# Antibody variants against a VbhA family antitoxin

The target is an antitoxin VbhA family protein from Actinomycetes, possibly a single domain of it.

Target sequence (residues cited without a prefix): MTGMQLEERWPDLFEGLDEGQRDRIIEACADNWHEGWEPNREDLAFLVMRVRGQITTQEYLHRILKRAGVDAVAAHV

Starting Fv (heavy chain H: and light chain L:, each numbered sequentially): VH: QVQLQQSGAELVKPGASVKLSCKASGYNFTLYNMNWVRQRPEQGLEWIGWISPKNGETQYNEKFKGKATLTTDTSSSTAYMQLSRLTSEDSAVYFCARKGPGYGFAYWGQGTLVTVSA VL: DIVMTQSPATLSVTPGDRVSLSCRASQSIRMRLHWYQQKSHESPRLLIKYASTLESGIPSRFSGSGSGSDFTLSINSVEPEDVGVYYCQNYSRSGSTFGAGTKLELK

Modelled complex:
């Protein structure tokens, strides 16, 4: 891992987004990355769905929290 | 390939206005803001502002409000910056620049030299 | 507004030296710090984005570190073509500020 390379790693998720949408995604990811989040496609895809208006903020948060609980128990000992 | 081609050098008199252009190619012009940056002789880089080609929204460095006006023409994929009421302090190279993936200005024009001479 | 302070103003080096250039923000900008190289009569060139992510095509001798308000650009073995001015930049939707630059020159 050589840093936060979101669009370079997953360009299809950013297809057709405008700069405001991209800025919202990148700002949220940068904040989480600063706090120790490891970039991954699944988390990013949910955030993109939120920014596109496909899910609500509450629905987004529920999905992320559910994954973090499962991921924390299963993966990061 | 993203390219930003800027207009040629300008020699102008104090009090005049000048309009610089930045023609973009190799990407969807409407999806990315265009940034402008000034560099005066022997000095550093100063961010002037950005414009969204999608909706015309702008953000300006307070220092340049009233001096710089940013516009675009989407049919020609060209961004413009007009500098008004020129003085010798406006003599500089002016760049257009676009963000790349993950922020940072990955793409720069070659710069346009503006010389204001009495 | 955020002030970006770079030091030293000028750094004289010999090829092969390991060097570090400092950039400090007047308040925390977390990881929103980018580094550029500008050679004489050229446009700036993006080197590092988000404090530590190397831009594609940039030699691996360049690296960035730091977060919050204190950042460092490192060149682990300076080459003659590295001569130029190095700028740090804070960028956000509401605006951007560049540091004044560090000039890297050969002894």
């Amino acid at each position: 891992m050589t840093g936060m390379q979101l669009e370079e790693r997953w360009p299809d998720l950013f297809e057709g987004l405008d700069e405001g949408q991209r800025d919202r995604i990148i700002e949220a990811c940068a904040d989480n990355w600063h706090e120790g989040w490891e970039p991954n496609r699944e988390d990013l895809a949910f955030l993109v769905m939120r920014v596109r208006g496909q899910i609500t903020t509450q629905e987004y948060l529920h999905r992320i929290l559910k994954r973090a609980g499962v991921d924390a128990v299963a993966a990061h000992v | 390939q993203v390219q930003l081609q800027q207009s040629g050098a300008e020699l102008v008199k104090p009090g005049a206005s000048v309009k610089l252009s930045c023609k973009a190619s190799g990407y969807n012009f409407t999806l990315y803001n265009m940034n402008w940056v000034r560099q005066r002789p022997e000095q550093g880089l100063e961010w002037i502002g950005w414009i969204s080609p999608k909706n015309g929204e702008t953000q300006y460095n307070e220092k340049f409000k009233g001096k710089a006006t940013l516009t675009t023409d989407t049919s020609s994929s060209t961004a413009y910056m007009q500098l008004s009421r020129l003085t010798s302090e406006d003599s500089a190279v002016y760049f257009c620049a676009r963000k790349g993936p993950g922020y940072g200005f990955a793409y720069w024009g070659q710069g346009t030299l503006v010389t204001v001479s009495a | 507004d955020i002030v970006m302070t770079q030091s030293p103003a000028t750094l004289s080096v010999t090829p092969g030296d390991r060097v570090s250039l400092s950039c400090r923000a007047s308040q925390s900008i977390r990881m929103r710090l980018h580094w550029y190289q500008q050679k004489s009569h050229e446009s700036p060139r993006l080197l590092i984005k988000y404090a530590s992510t190397l831009e594609s095509g940039i030699p691996s001798r360049f690296s960035g570190s730091g977060s919050g308000s204190d950042f460092t650009l490192s060149i682990n073995s300076v080459e003659p073509e590295d001569v130029g001015v190095y700028y740090c930049q804070n960028y956000s939707r509401s605006g951007s500020t560049f540091g004044a630059g560090t000039k890297l020159e050969l002894k």

All structures and binding effects described here are computed predictions, not laboratory measurements.

## Variant 1

H:p.Lys54Arg + H:p.Pro101Arg alters CDR-H2, where the lysine forms a salt bridge with Asp18, and CDR-H3, where the proline rests against Glu7 and Glu8. Predicted binding drops sharply relative to the starting design, which remains the template, the best design so far.

The variant cannot be placed reliably on the target. Arginine looks a natural partner for these carboxylates, but its bulk or the loss of proline's backbone restraint may outweigh the charge match.

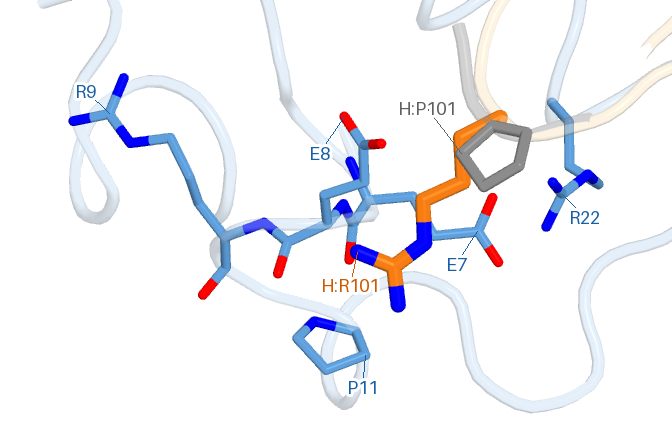
H:p.Pro101Arg near Glu7, Glu8 and Arg22, with the variant laid onto the earlier pose; the old side chain is gray, the new one orange and target residues blue. Only one of the repeated predictions is pictured each time, with dashes for its possible hydrogen bonds; only those that persist from model to model count as bonds in the text.

## Variant 2

In L:p.Met31Leu + L:p.Leu54Tyr, the CDR-L1 methionine lies against Trp33 and His34, while the CDR-L2 leucine only grazes Gln5. This binder is predicted to bind more strongly, and it becomes the template with both substitutions.

L:Leu31 keeps the His34 contact but gives up Trp33, and L:Tyr54 makes a backbone hydrogen bond with Gln5. That bond may secure the edge of the interface, although either substitution could account for the gain.

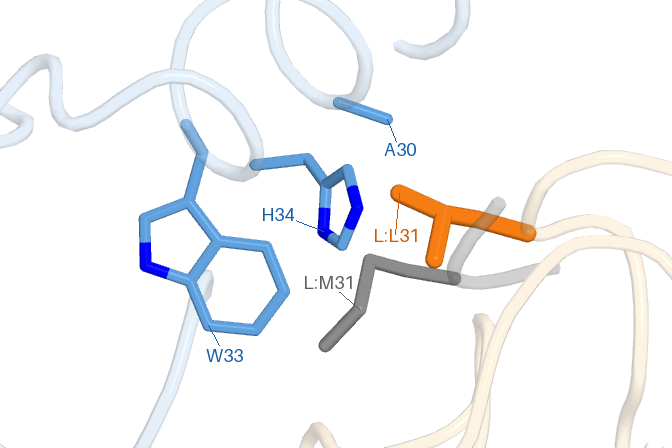
L:p.Met31Leu beside Ala30, Trp33 and His34.

## Variant 3

Next comes H:p.Leu31Asp + H:p.Tyr103Phe. The CDR-H1 leucine covers Gly16 and Asp18 and shares a main-chain hydrogen bond with Glu19; the CDR-H3 tyrosine contacts Asp23 and Ile26. Put simply, the pair is expected to make the binder stick far less tightly.

No dependable pose emerges. Aspartate would bring negative charge next to Asp18 and Glu19, while phenylalanine removes a hydroxyl from polar surroundings. Either could be costly.

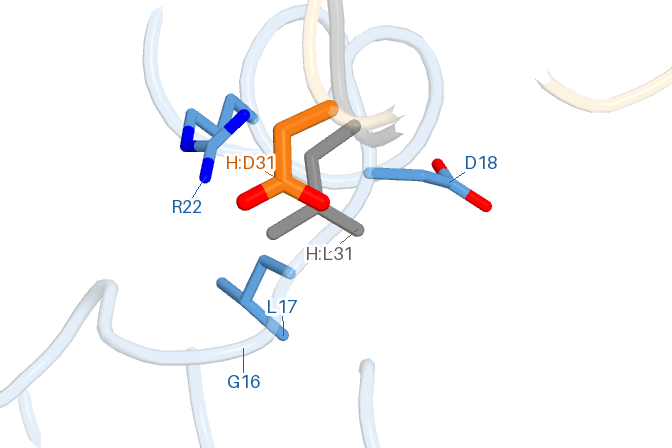
H:p.Leu31Asp with Gly16, Leu17, Asp18 and Arg22.

## Variant 4

H:p.Pro101His + H:p.Tyr103Phe stays within CDR-H3, replacing the proline beside Glu7 and Glu8 and the tyrosine over Asp23 and Ile26. The predicted effect on binding is strongly negative.

Both new rings keep the old contacts, and H:Phe103 also reaches Glu27. The losses are in the light chain: L:Tyr50 gives up Met4 and its hydrogen bond to Glu27, and L:Thr53 leaves Gly3. A change in CDR-H3 may therefore disturb how the neighboring CDR-L2 sits.

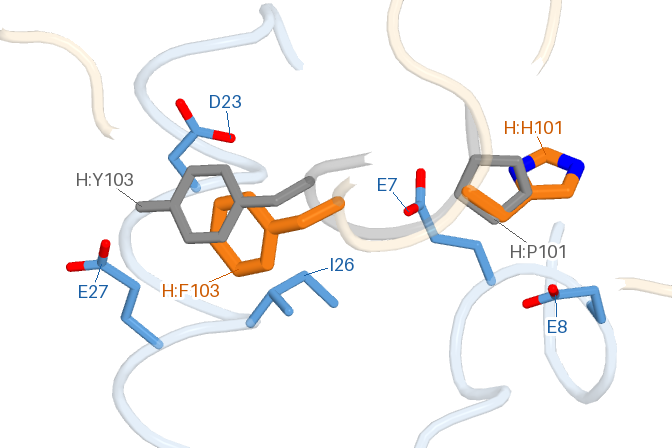
H:p.Pro101His + H:p.Tyr103Phe with Glu7, Glu8, Asp23, Ile26 and Glu27.

## Variant 5

H:p.Leu31Met + H:p.Asn33Leu changes the CDR-H1 residues that hold Glu19 through backbone hydrogen bonds, the leucine also touching Gly16 and Asp18. As modeled, the pair appears to impair binding severely.

The prediction yields no trustworthy complex. Methionine is a fairly mild replacement, so I suspect H:Leu33, which puts a hydrocarbon side chain against a charged glutamate, but the two are not tested apart.

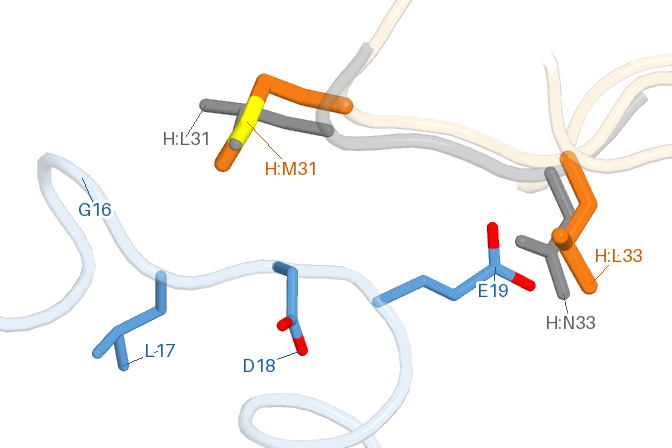
H:p.Leu31Met + H:p.Asn33Leu alongside the target stretch from Gly16 to Glu19.

## Variant 6

H:p.Lys54Tyr + L:p.Tyr54Asn replaces the lysine paired with Asp18 and the tyrosine that has a backbone hydrogen bond with Gln5. Carrying these, the binder is predicted to be much weaker than the template.

Its position on the target is uncertain. Tyrosine cannot reproduce the Asp18 salt bridge, which is the simplest explanation. Asparagine could in principle keep a backbone bond, though losing the ring may matter too.

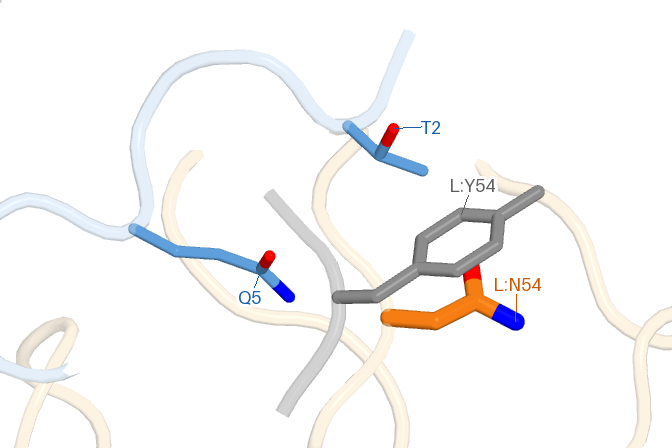
L:p.Tyr54Asn near Thr2 and Gln5.

## Variant 7

L:p.Arg30Tyr + L:p.Tyr54Trp changes the CDR-L1 arginine that bridges to Asp31, along with the tyrosine bonded to Gln5. Predicted binding is essentially flat, and the template is retained.

L:Tyr30 lies against Asp31 and His34, perhaps repaying the lost salt bridge with surface contact. L:Trp54 preserves the Gln5 backbone bond, so either large aromatic seems acceptable there.

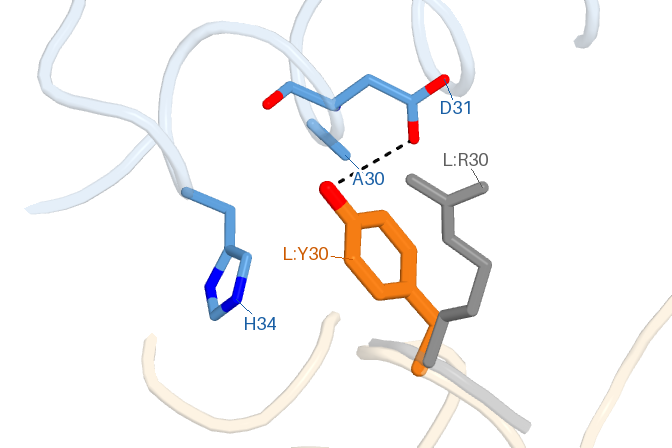
L:p.Arg30Tyr with Ala30, Asp31 and His34.

## Variant 8

The substitutions here are H:p.Lys54Tyr + H:p.Pro101Ile + H:p.Gly102Phe + L:p.Thr53Met. The lysine pairs with Asp18, the proline meets Glu7 and Glu8, and the glycine brushes Ile26. The CDR-L2 threonine runs along Gly3, Met4 and Gln5, hydrogen-bonding to the Met4 backbone. This binder is computed to bind far more weakly than the template.

No convincing pose is found. The variant trades polar interactions for hydrophobic bulk against a largely acidic surface, and filling the glycine position may crowd CDR-H3. No single substitution can be blamed.

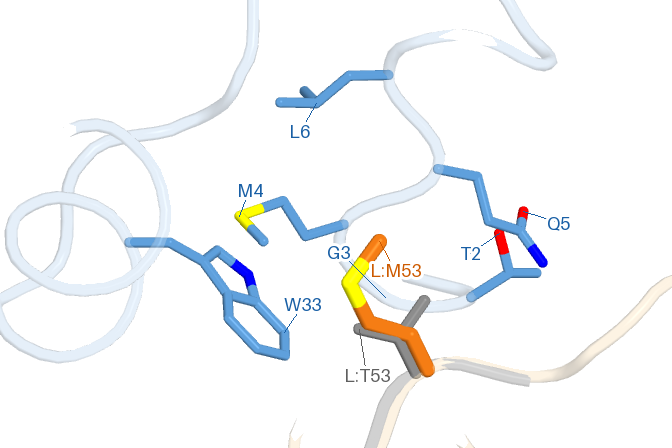
L:p.Thr53Met near target residues Thr2 to Leu6 and Trp33, with the variant laid onto the earlier pose.

## Variant 9

H:p.Tyr32Trp + H:p.Asn33Asp + H:p.Lys99Arg + H:p.Tyr103Arg spans CDR-H1 and CDR-H3. In the template, H:Tyr32 leans on Arg22, H:Asn33 holds Glu19, H:Lys99 bridges to Glu19 and Asp23, and H:Tyr103 covers Asp23 and Ile26. Together, the changes are expected to make the binder stick more tightly, and all four enter the template.

H:Arg103 forms salt bridges with Asp23 and Glu27 while still touching Ile26. H:Arg99 now pairs with Glu7 and Glu19, H:Trp32 meets both Glu19 and Arg22, and L:Arg93 gains Glu19 and Gly20. H:Asp33 keeps the backbone bond despite sitting near Glu19's like charge.

Better pairing of the target's carboxylates probably drives the gain, though the credit belongs to the set. It comes despite L:Leu31 leaving His34 and L:Tyr50 losing Ile26 and its Glu27 hydrogen bond.

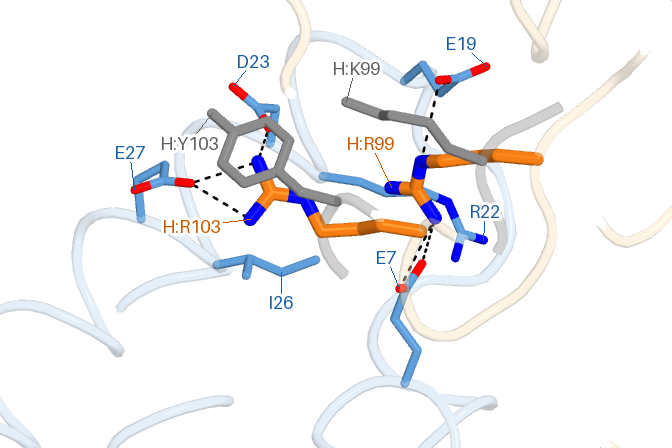
H:p.Lys99Arg + H:p.Tyr103Arg among Glu7, Glu19, Arg22, Asp23, Ile26 and Glu27.

## Variant 10

H:p.Asp33Asn + L:p.Thr53Val restores the original asparagine beside Glu19 and changes the threonine that now rests on Gln5. The computed effect on binding is negative.

Both new residues keep their partners, and the like-charge pairing disappears. H:Arg99 adds a bridge to Asp23 and L:Tyr91 a hydrogen bond to Glu19, while L:Arg93 withdraws from Glu19 and Gly20. These shifts do not clearly explain the decline. The aspartate might help organize nearby arginines, or the threonine hydroxyl might suit this polar edge.

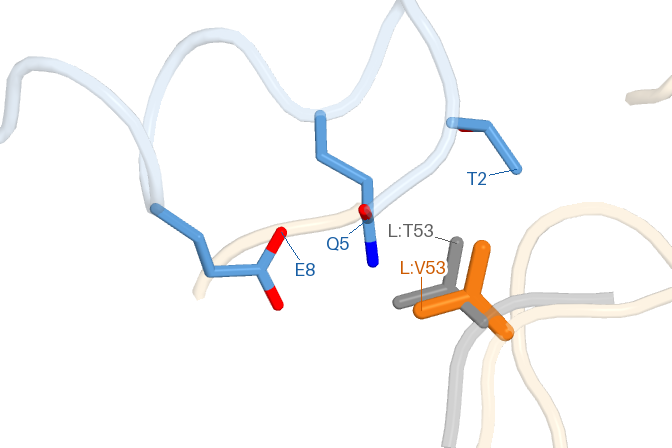
L:p.Thr53Val with Thr2, Gln5 and Glu8.

## Variant 11

L:p.Lys49Glu + L:p.Thr53Lys involves the framework lysine that bridges to Glu8 and the threonine against Gln5. In the model, the pair appears to impair binding greatly.

L:Glu49 makes no lasting contact with the target. L:Lys53 takes over the Glu8 salt bridge and touches Thr2 and Gln5, yet that does not compensate. The position of the positive charge probably matters, as may adding an acid near Glu8.

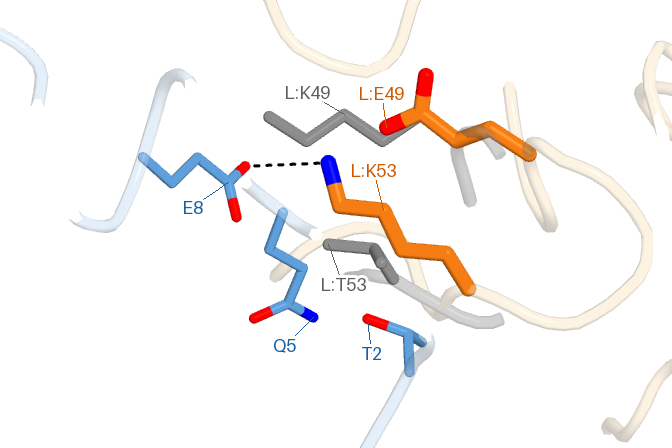
L:p.Lys49Glu + L:p.Thr53Lys near Thr2, Gln5 and Glu8.

## Variant 12

H:p.Leu31Val + L:p.Arg30Thr shortens the leucine over Gly16 and Asp18 and the arginine paired with Asp31. With these substitutions, the design is predicted to be a much weaker binder.

H:Val31 retains Asp18 and the main-chain bond to Glu19 but no longer reaches Gly16. L:Thr30 falls out of contact, offering nothing in place of the salt bridge, unlike the tyrosine in variant 7. Both ends of the interface seem to need side chains with reach.

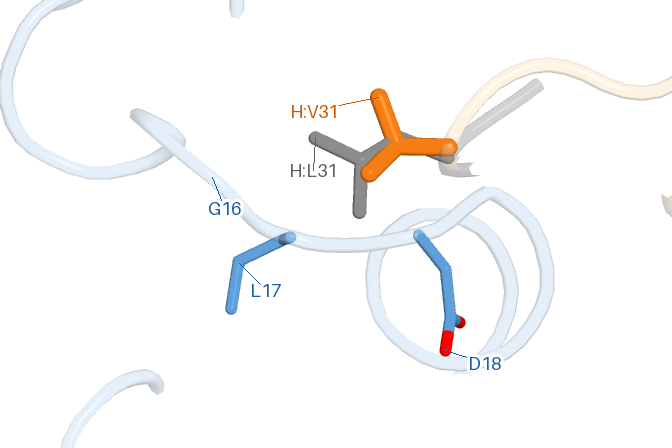
H:p.Leu31Val beside Gly16, Leu17 and Asp18.

## Variant 13

H:p.Asp33Tyr + H:p.Gly102Arg + L:p.Arg32Val + L:p.Ser52Gln touches four loops. The aspartate and glycine make backbone hydrogen bonds with Glu19 and Glu7 respectively, the arginine bridges to Glu27, and the serine bonds to the Met1 backbone. Predicted binding falls steeply against the template.

The complex cannot be modeled with confidence. Valine forfeits the Glu27 salt bridge, and the other substitutions enlarge small residues that approach the target closely. Crowding is plausible, but the causes cannot be separated.

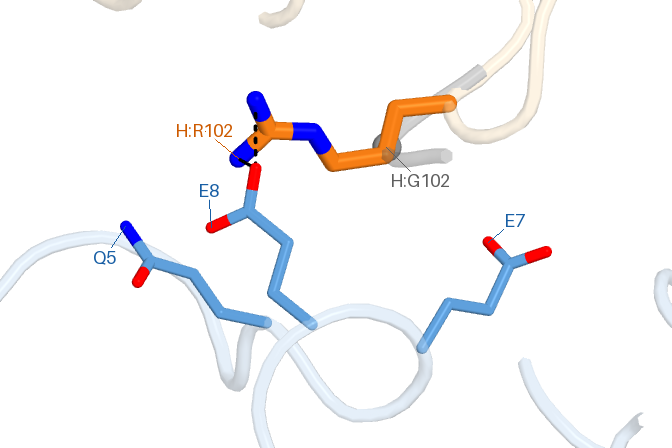
H:p.Gly102Arg near Gln5, Glu7 and Glu8.

## Variant 14

In H:p.Leu31His + H:p.Pro101Leu + L:p.Arg30Gly + L:p.Ser96Val, the leucine covers Gly16 and Asp18, the proline touches Glu8 and the arginine pairs with Asp31. The CDR-L3 serine has no regular target partner. This binder is expected to bind more weakly than the template.

H:His31 keeps Gly16 and the Glu19 bond but loses Asp18, and neither L:Gly30 nor L:Val96 engages the target. H:Arg103 also slips off Ile26. These losses apparently outweigh H:Leu101 reaching Glu7 as well as Glu8, and a hydrogen bond gained between L:Tyr91 and Glu19.

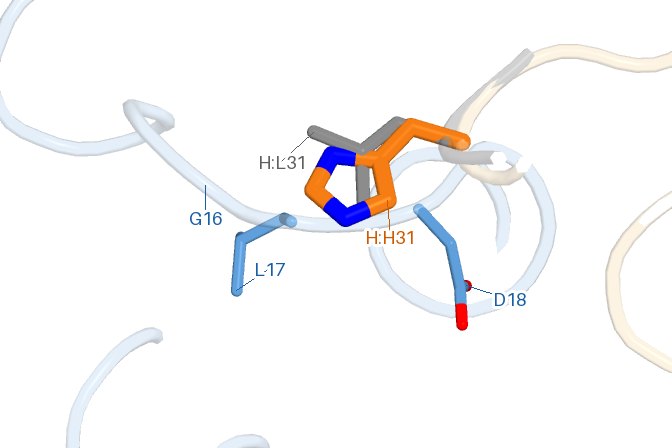
H:p.Leu31His with Gly16, Leu17 and Asp18.

## Variant 15

H:p.Pro101Tyr + L:p.Leu31Gln replaces the proline against Glu8 and the CDR-L1 leucine, which by now lies on Trp33. The pair is predicted to make the binder stick more tightly, and both substitutions join the template.

H:Tyr101 spreads across Glu7, Glu8 and Pro11, and L:Tyr91 hydrogen-bonds to Glu19, whereas L:Gln31 only skims Trp33. The tyrosine is the likelier contributor, since its ring extends to Pro11, which neither histidine nor leucine reached. Still, glutamine may suit a position that appears peripheral.

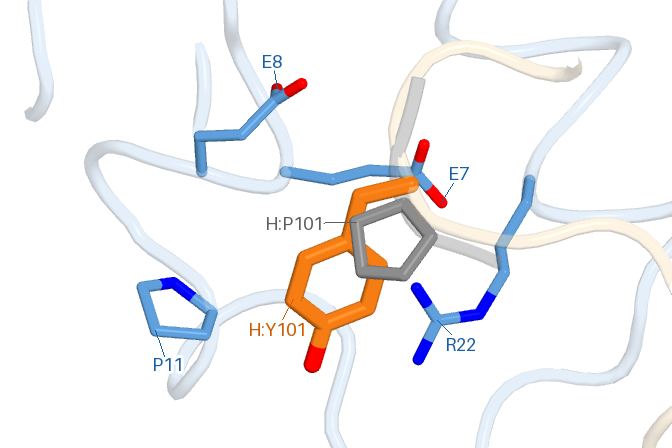
H:p.Pro101Tyr with Glu7, Glu8, Pro11 and Arg22.

## The resulting design

Variant 15 is the best overall, with a confidently modeled interface and predicted binding far above the start. It carries H:p.Tyr32Trp + H:p.Asn33Asp + H:p.Lys99Arg + H:p.Pro101Tyr + H:p.Tyr103Arg + L:p.Met31Gln + L:p.Leu54Tyr.

Final sequence: VH: QVQLQQSGAELVKPGASVKLSCKASGYNFTLWDMNWVRQRPEQGLEWIGWISPKNGETQYNEKFKGKATLTTDTSSSTAYMQLSRLTSEDSAVYFCARRGYGRGFAYWGQGTLVTVSA VL: DIVMTQSPATLSVTPGDRVSLSCRASQSIRQRLHWYQQKSHESPRLLIKYASTYESGIPSRFSGSGSGSDFTLSINSVEPEDVGVYYCQNYSRSGSTFGAGTKLELK

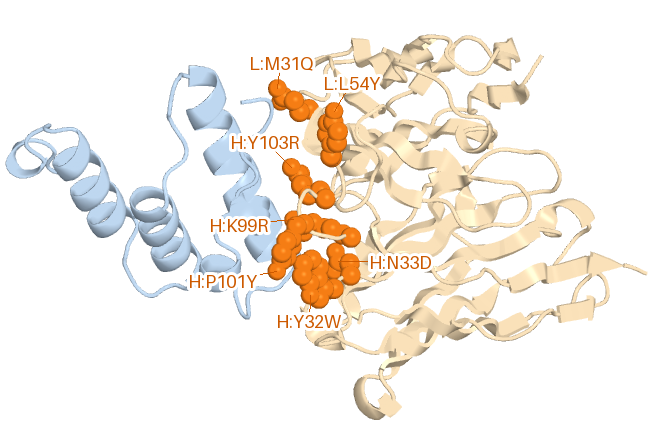
The whole final complex, with the target pale blue, the binder pale orange and side chains that differ from the start as orange spheres.

## What this target wants from a binder

The predictions favor long, basic side chains placed against specific carboxylates. At the center, H:Arg99 pairs with Glu7 and Glu19, and H:Arg103 with Asp23 and Glu27. Around them, H:Lys54 meets Asp18, L:Lys49 meets Glu8, L:Arg32 meets Glu27, and L:Arg93 lies along Glu19, Gly20 and Asp23. L:Arg30 pairs with Asp31, although tyrosine appears tolerable there.

Shape matters alongside charge. The models favor H:Leu31 over Gly16 and Asp18, H:Trp32 against Arg22, and H:Tyr101 reaching Pro11. Small residues at H:33 and H:102, here aspartate and glycine, accompany backbone hydrogen bonds with Glu19 and Glu7. Near Gln5, the preferred designs keep L:Thr53 and a large aromatic at L:54.

The predictions argue against acids at H:31 or L:49, short side chains at L:30, phenylalanine at H:103, and bulk at H:33 or H:102. Positive charge alone is not enough, since variants adding arginine at H:101 or H:102 also fare badly. Because every variant combines substitutions, each single-position preference remains an inference.